# Side-chain replacements in an antibody Fv directed at a helix-turn-helix protein

The binder covers a mostly helical surface of a helix-turn-helix protein from Eubacteriales, centred on a short loop between two helices. Basic, nonpolar and amide side chains lie close together there.

Target sequence: MENKFASRLKILRMSHRMTQDQVANYLGASRQAIANYEHGKRECGIDSLIMLSDLFGVTVDYLVGHSDEKN

Starting Fv: VH: QVQLVQSGAEVKKPGSSVKVSCKASGGNSDFLVGHWVRQAPGQGLEWMGIITTVLDTTYYNQRFKGRVTITADESTSTAYMELSSLRSEDTAVYYCARDTLDEEDIVAITVWGQGTLVTVSS VL: DIVMTQTPLSLSVTPGQPASISCRSSQSVLDRFGFILLHWYLQKPGQSPQLLIYETSNRFSGVPDRFSGSGSGTDFTLKISRVEAEDVGVYYCMQSNRYPDTFGQGTKLEIK

All structures and outcomes are computed, by comparing predicted interfaces, rather than measured. Binder residues carry the prefix H: (heavy chain) or L: (light chain), and target residues carry none. Numbering is sequential along each chain. Each trial is compared with the reference, the best design up to that point.

At the start, CDR-H3 runs along the target from K10 to Q20, CDR-H2 meets I11 and S15 to R17, CDR-L3 engages R17, and CDR-L1 gathers around Q22.

## 1. H:L101D

The replacement H:L101D in CDR-H3 improves predicted binding, and the variant becomes the reference. Aspartate keeps the backbone hydrogen bond to K10 but gives up leucine's packing against M14. The contacts do not explain the gain, although a carboxylate may suit the nearby positive charge.

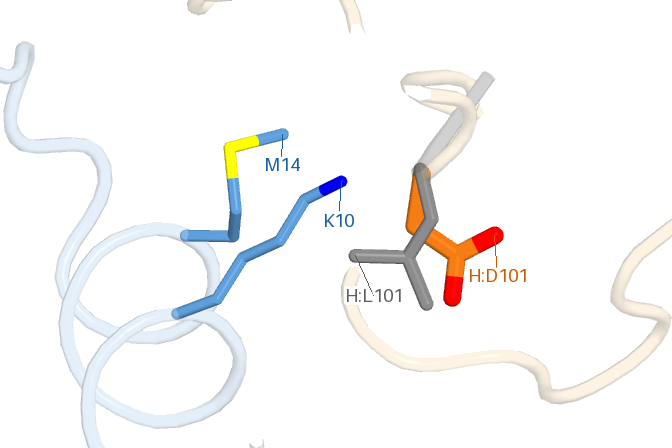
H:L101D beside target K10 and M14, with the old side chain gray, the new one orange and target residues blue. These views use one predicted model apiece and draw its polar contacts as dashes; the text goes by what most predictions agree on, which may be fewer bonds.

## 2. H:E103Y and L:S96R

With H:E103Y in CDR-H3 and L:S96R in CDR-L3, modelled affinity comes out far behind the reference. H:E103 has no stable target contact, L:S96 only grazes R17, and the variant cannot be placed reliably. An arginine beside R17 may cause repulsion or crowding, but the tyrosine could also contribute.

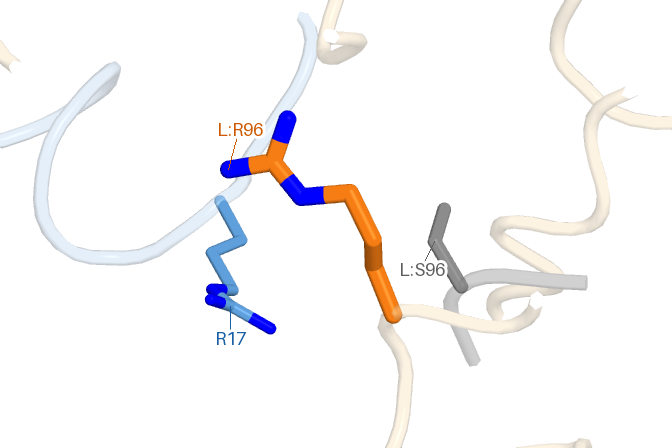
L:S96R beside target R17.

## 3. H:V54E

Compared with the reference, H:V54E in CDR-H2 is computed to bind worse. Valine rests against I11 and hydrogen-bonds through its backbone to K70. The glutamate variant has no dependable pose, perhaps because a long, charged side chain fits this nonpolar contact poorly.

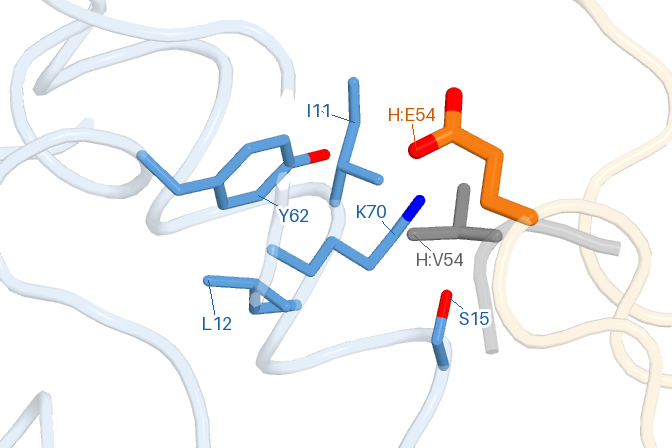
H:V54E laid onto the reference pose, with target I11, S15 and K70.

## 4. H:T52N and L:S96T

With H:T52N in CDR-H2 and L:S96T in place, the Fv is expected to bind worse. The original residues only brush S15 and R17, respectively. H:N52 now packs against S15 and hydrogen-bonds to its backbone, while L:T96 makes a backbone hydrogen bond to R17. Packing also appears between H:V54 and S15 and between L:Y99 and R17. These added contacts leave the decline unexplained.

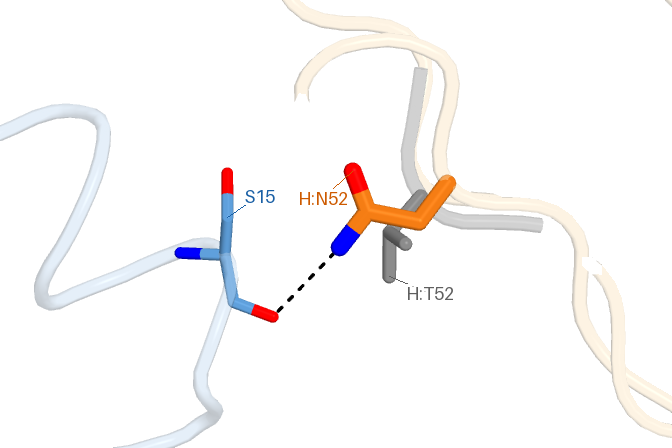
H:T52N beside target S15.

## 5. H:D102N and L:F35R

Applied together, H:D102N in CDR-H3 and L:F35R in CDR-L1 are predicted to be strongly detrimental. H:D102 is only marginally in contact with K10, whereas L:F35 lies across D21, Q22 and N25. No reliable complex emerges. Losing the aromatic face may matter, as may making the binder more positive against a partly basic site.

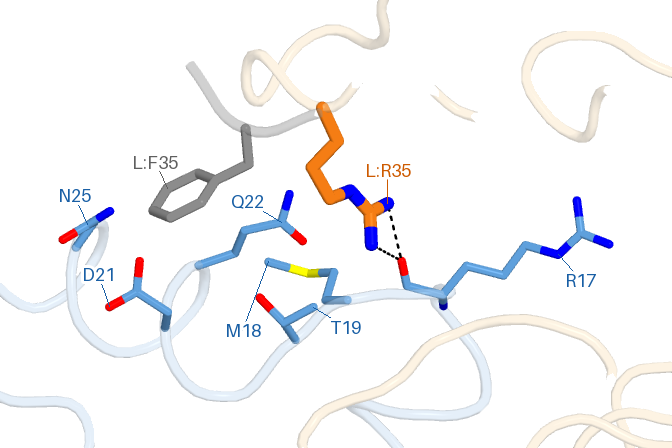
L:F35R near target D21, Q22 and N25.

## 6. L:E55S and L:D101E

For L:E55S in CDR-L2 with L:D101E in CDR-L3, predicted binding holds about steady, and the reference stays. Glutamate preserves the salt bridge to R17, suggesting that either acid can serve here. Serine drops a faint contact with T19. Elsewhere, H:D105 gains packing against T19 and L:F35 loses it against N25.

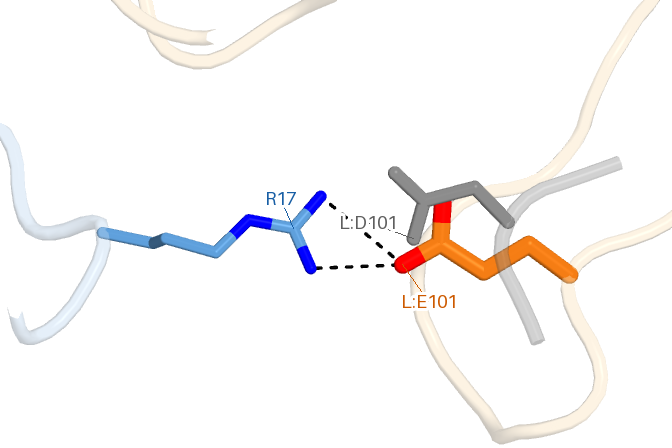
L:D101E beside target R17.

## 7. H:V54M

The modelled affinity of the H:V54M variant falls behind the reference. Valine's contacts with I11 and K70 give way to an uncertain pose. Because nonpolar methionine is disfavored along with glutamate, size or shape probably matters here, beyond charge alone.

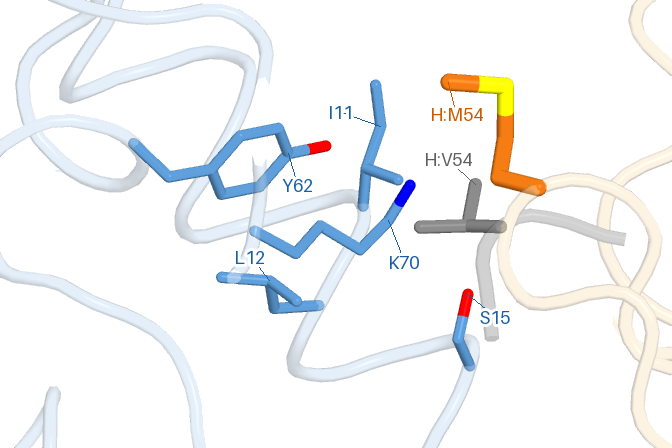
H:V54M laid onto the reference pose, with target I11, S15 and K70.

## 8. L:F35Y and L:E55N

Against the reference, L:F35Y with L:E55N is computed to bind worse. Tyrosine stays against Q22 and hydrogen-bonds to D21, but no longer packs against D21 or N25. L:N55 loses the faint T19 contact. H:D105 gains T19 packing and a hydrogen bond to the D21 backbone, while H:V54 loses its bond to K70. The new polar contacts may not repay what is lost, though neither replacement is isolated.

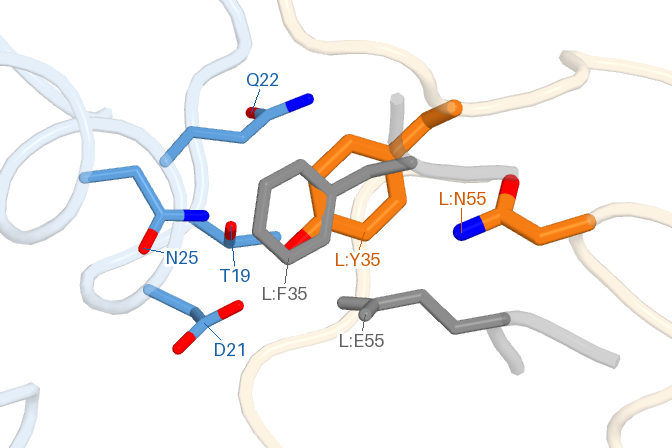
L:F35Y and L:E55N with target T19, D21, Q22 and N25.

## 9. H:V54Y and H:V107F

Carrying H:V54Y and H:V107F, the Fv is expected to bind far worse. H:V54 lies against I11, and H:V107 in CDR-H3 fits against the R17, M18 and T19 loop. With both enlarged to aromatic residues, the binder has no trustworthy placement. Crowding at either site is plausible.

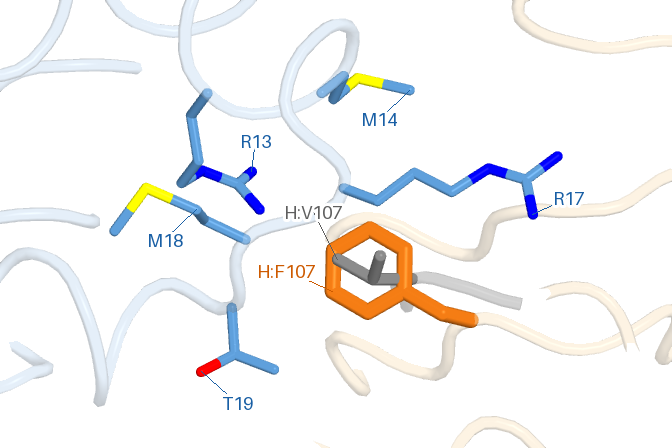
H:V107F near target R17, M18 and T19.

## 10. H:D105S and L:F35K

The pair H:D105S and L:F35K is predicted to harm binding greatly. In the reference, H:D105 in CDR-H3 forms a salt bridge with R13, packs against Q20 and hydrogen-bonds to its backbone. Serine cannot supply that charge, and lysine removes the ring covering D21, Q22 and N25. The variant's pose is unresolved, and either loss could be responsible.

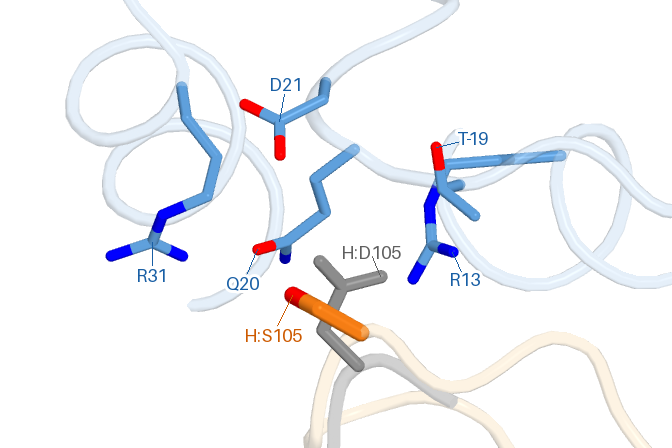
H:D105S laid onto the reference pose, with target R13, Q20 and R31.

## 11. L:D31N

With L:D31N in CDR-L1, predicted binding deteriorates sharply. Aspartate hydrogen-bonds to Q22, whereas the asparagine variant yields no reliable arrangement. The two side chains are nearly the same size, so the negative charge or the carboxylate's ability to accept hydrogen bonds is probably what counts.

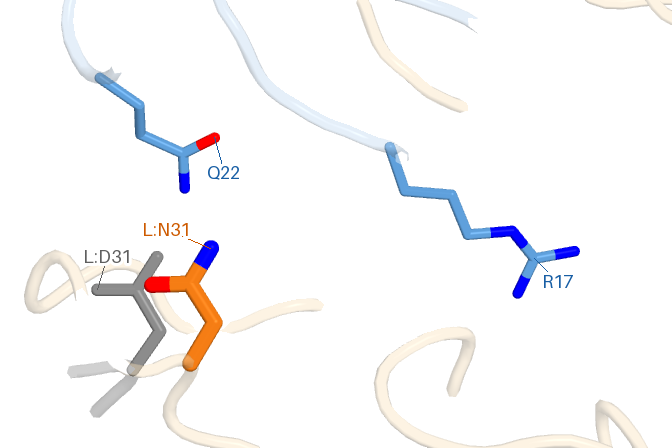
L:D31N with target R17 and Q22.

## 12. H:L55Y

The modelled affinity of H:L55Y, in CDR-H2, trails the reference. Leucine sits against target S15 and H16, and the variant cannot be positioned with confidence. A larger, rigid ring may fit poorly at this helix end.

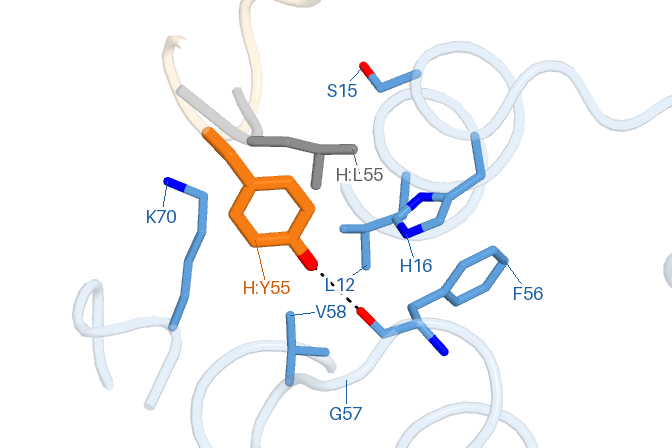
H:L55Y laid onto the reference pose, with target S15, H16 and F56.

## 13. H:E103D and L:D31N

Relative to the reference, H:E103D with L:D31N is computed to bind far worse. The first shortens an acid with no stable target partner, and the second alters the group that bonds to Q22. The pose is again uncertain. L:D31N alone causes a large decline, so little can be inferred about H:E103D except that it offers no rescue.

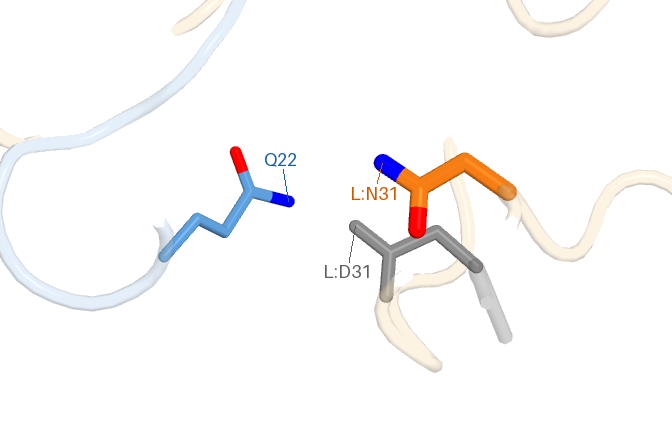
L:D31N beside target Q22.

## 14. H:T52N and H:D101L

With H:T52N and the reversion H:D101L, the Fv is expected to bind worse. Asparagine turns a glancing contact with S15 into a hydrogen bond to its backbone, and leucine keeps the backbone bond to K10. L:Y99 gains packing against R17, while L:F35 loses N25. The result agrees with trials 1 and 4 but does not separate the two replacements.

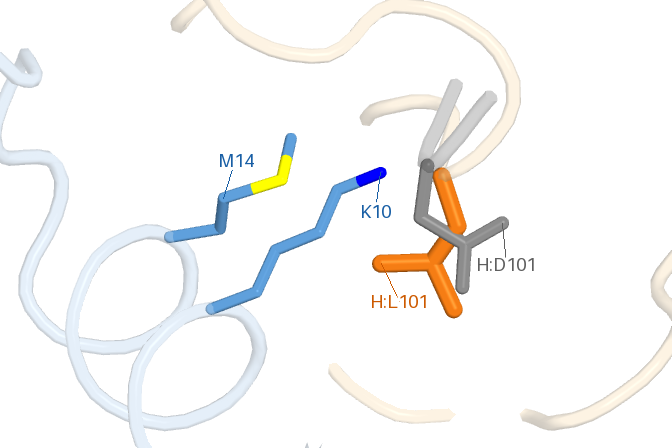
H:D101L beside target K10 and M14.

## 15. H:T52S and H:D99E

Applied together, H:T52S and H:D99E are predicted to benefit binding, and both enter the reference. In CDR-H3, H:D99 has no stable target contact, but glutamate, one methylene longer, forms a salt bridge with R17. Serine grazes S15 as threonine does, and H:V54 gains packing there. The added reach is an attractive explanation, although neither replacement is tested alone.

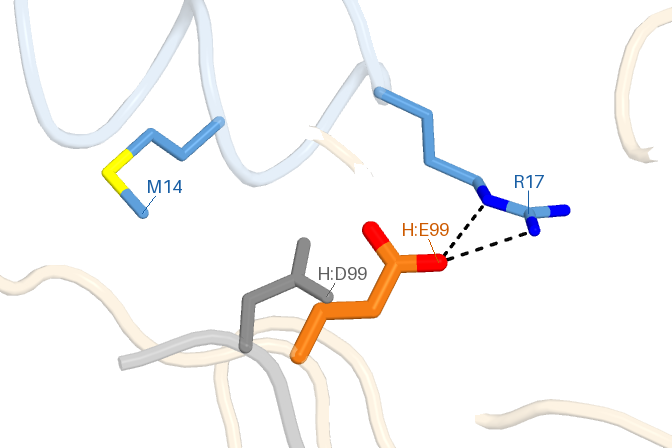
H:D99E with target M14 and R17.

## 16. H:D101L and H:E103S

For H:D101L with H:E103S, predicted binding improves, and this variant becomes the reference. In the preceding design, H:D101 makes a backbone bond to K10 and touches M14. Leucine keeps both contacts and adds packing against K10 and I11. H:S103 gains a backbone hydrogen bond to K10, while H:V33 loses contact with R17. Leucine is on the losing side in trials 1 and 14, so its value seems to depend on the surrounding residues.

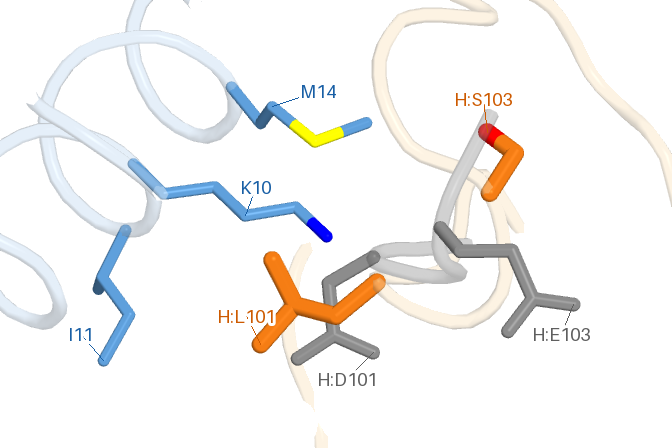
H:D101L and H:E103S with target K10, I11 and M14.

## 17. L:F35S and L:D101T

With L:F35S and L:D101T, modelled affinity comes out far behind the reference. Serine packs and hydrogen-bonds at Q22 but leaves D21 and N25 uncovered. Threonine reduces the R17 salt bridge to a faint touch, and H:L101 loses M14. New hydrogen bonds to R17 from L:S96 and L:Y99 apparently cannot offset these losses.

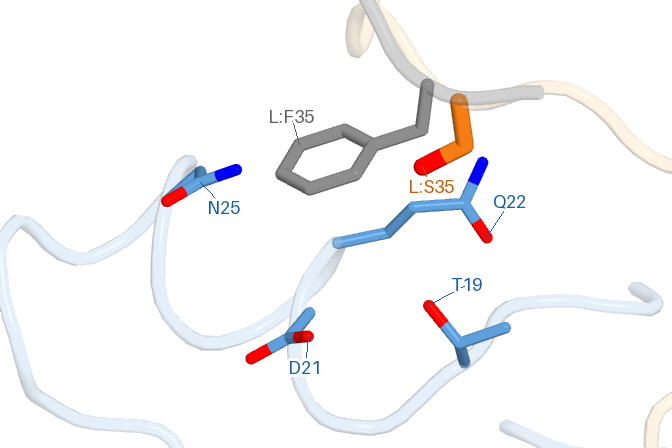
L:F35S with target T19, D21, Q22 and N25.

## 18. H:L101F and H:V107Y

Against the reference, H:L101F with H:V107Y is computed to bind far worse. Leucine fits against K10, I11 and M14, and valine against the R17 to T19 loop. The variant has no dependable pose. As in trial 9, aromatic bulk may disrupt close aliphatic packing, but the responsible position is unclear.

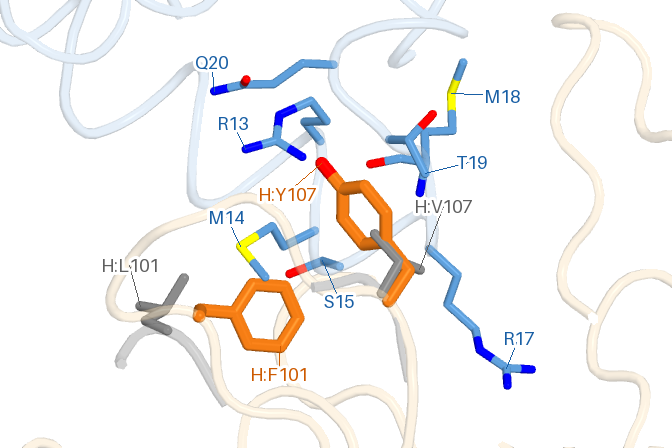
H:V107Y and H:L101F laid onto the reference pose, with target M14, R17, M18 and T19.

## The resulting design

The best design is that of trial 16. It carries H:T52S, H:D99E and H:E103S, with H:L101 restored. It is predicted to bind far better than the start, and its modelled interface is moderately confident.

Final Fv: VH: QVQLVQSGAEVKKPGSSVKVSCKASGGNSDFLVGHWVRQAPGQGLEWMGIISTVLDTTYYNQRFKGRVTITADESTSTAYMELSSLRSEDTAVYYCARETLDSEDIVAITVWGQGTLVTVSS VL: DIVMTQTPLSLSVTPGQPASISCRSSQSVLDRFGFILLHWYLQKPGQSPQLLIYETSNRFSGVPDRFSGSGSGTDFTLKISRVEAEDVGVYYCMQSNRYPDTFGQGTKLEIK

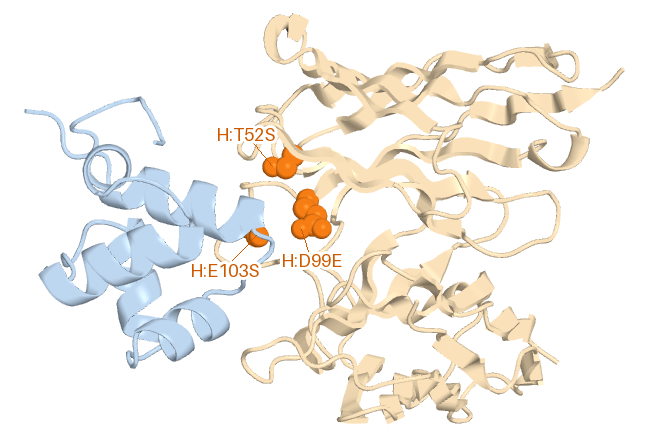
The whole final complex, with the target pale blue, the binder pale orange and side chains that differ from the start as orange spheres.

## What the target wants from a binder

The predictions favor acids that reach the target's arginines. In the final model, H:E99 and L:D101 both pair with R17, and H:D105 pairs with R13 and R31. Glutamate appears acceptable in place of L:D101. Around Q22, the predictions favor aspartate over asparagine at L:D31, and an intact L:F35, although that ring is only ever replaced alongside another residue.

For packing, they favor aliphatic side chains of modest size: H:V54 against I11 and S15, H:L55 against S15 and H16, and H:V107 against the central loop. H:L101 is favored against K10, I11 and M14 when accompanied by H:S52, H:E99 and H:S103.

The predictions disfavor longer side chains at H:V54 and tyrosine at H:L55. On the less direct evidence of paired replacements, they also disfavor aromatics at H:L101 and H:V107, asparagine at heavy position 52, basic residues at L:F35 and L:S96, and removal of the salt-bridging acids. Additional hydrogen bonds do not by themselves signal better predicted binding.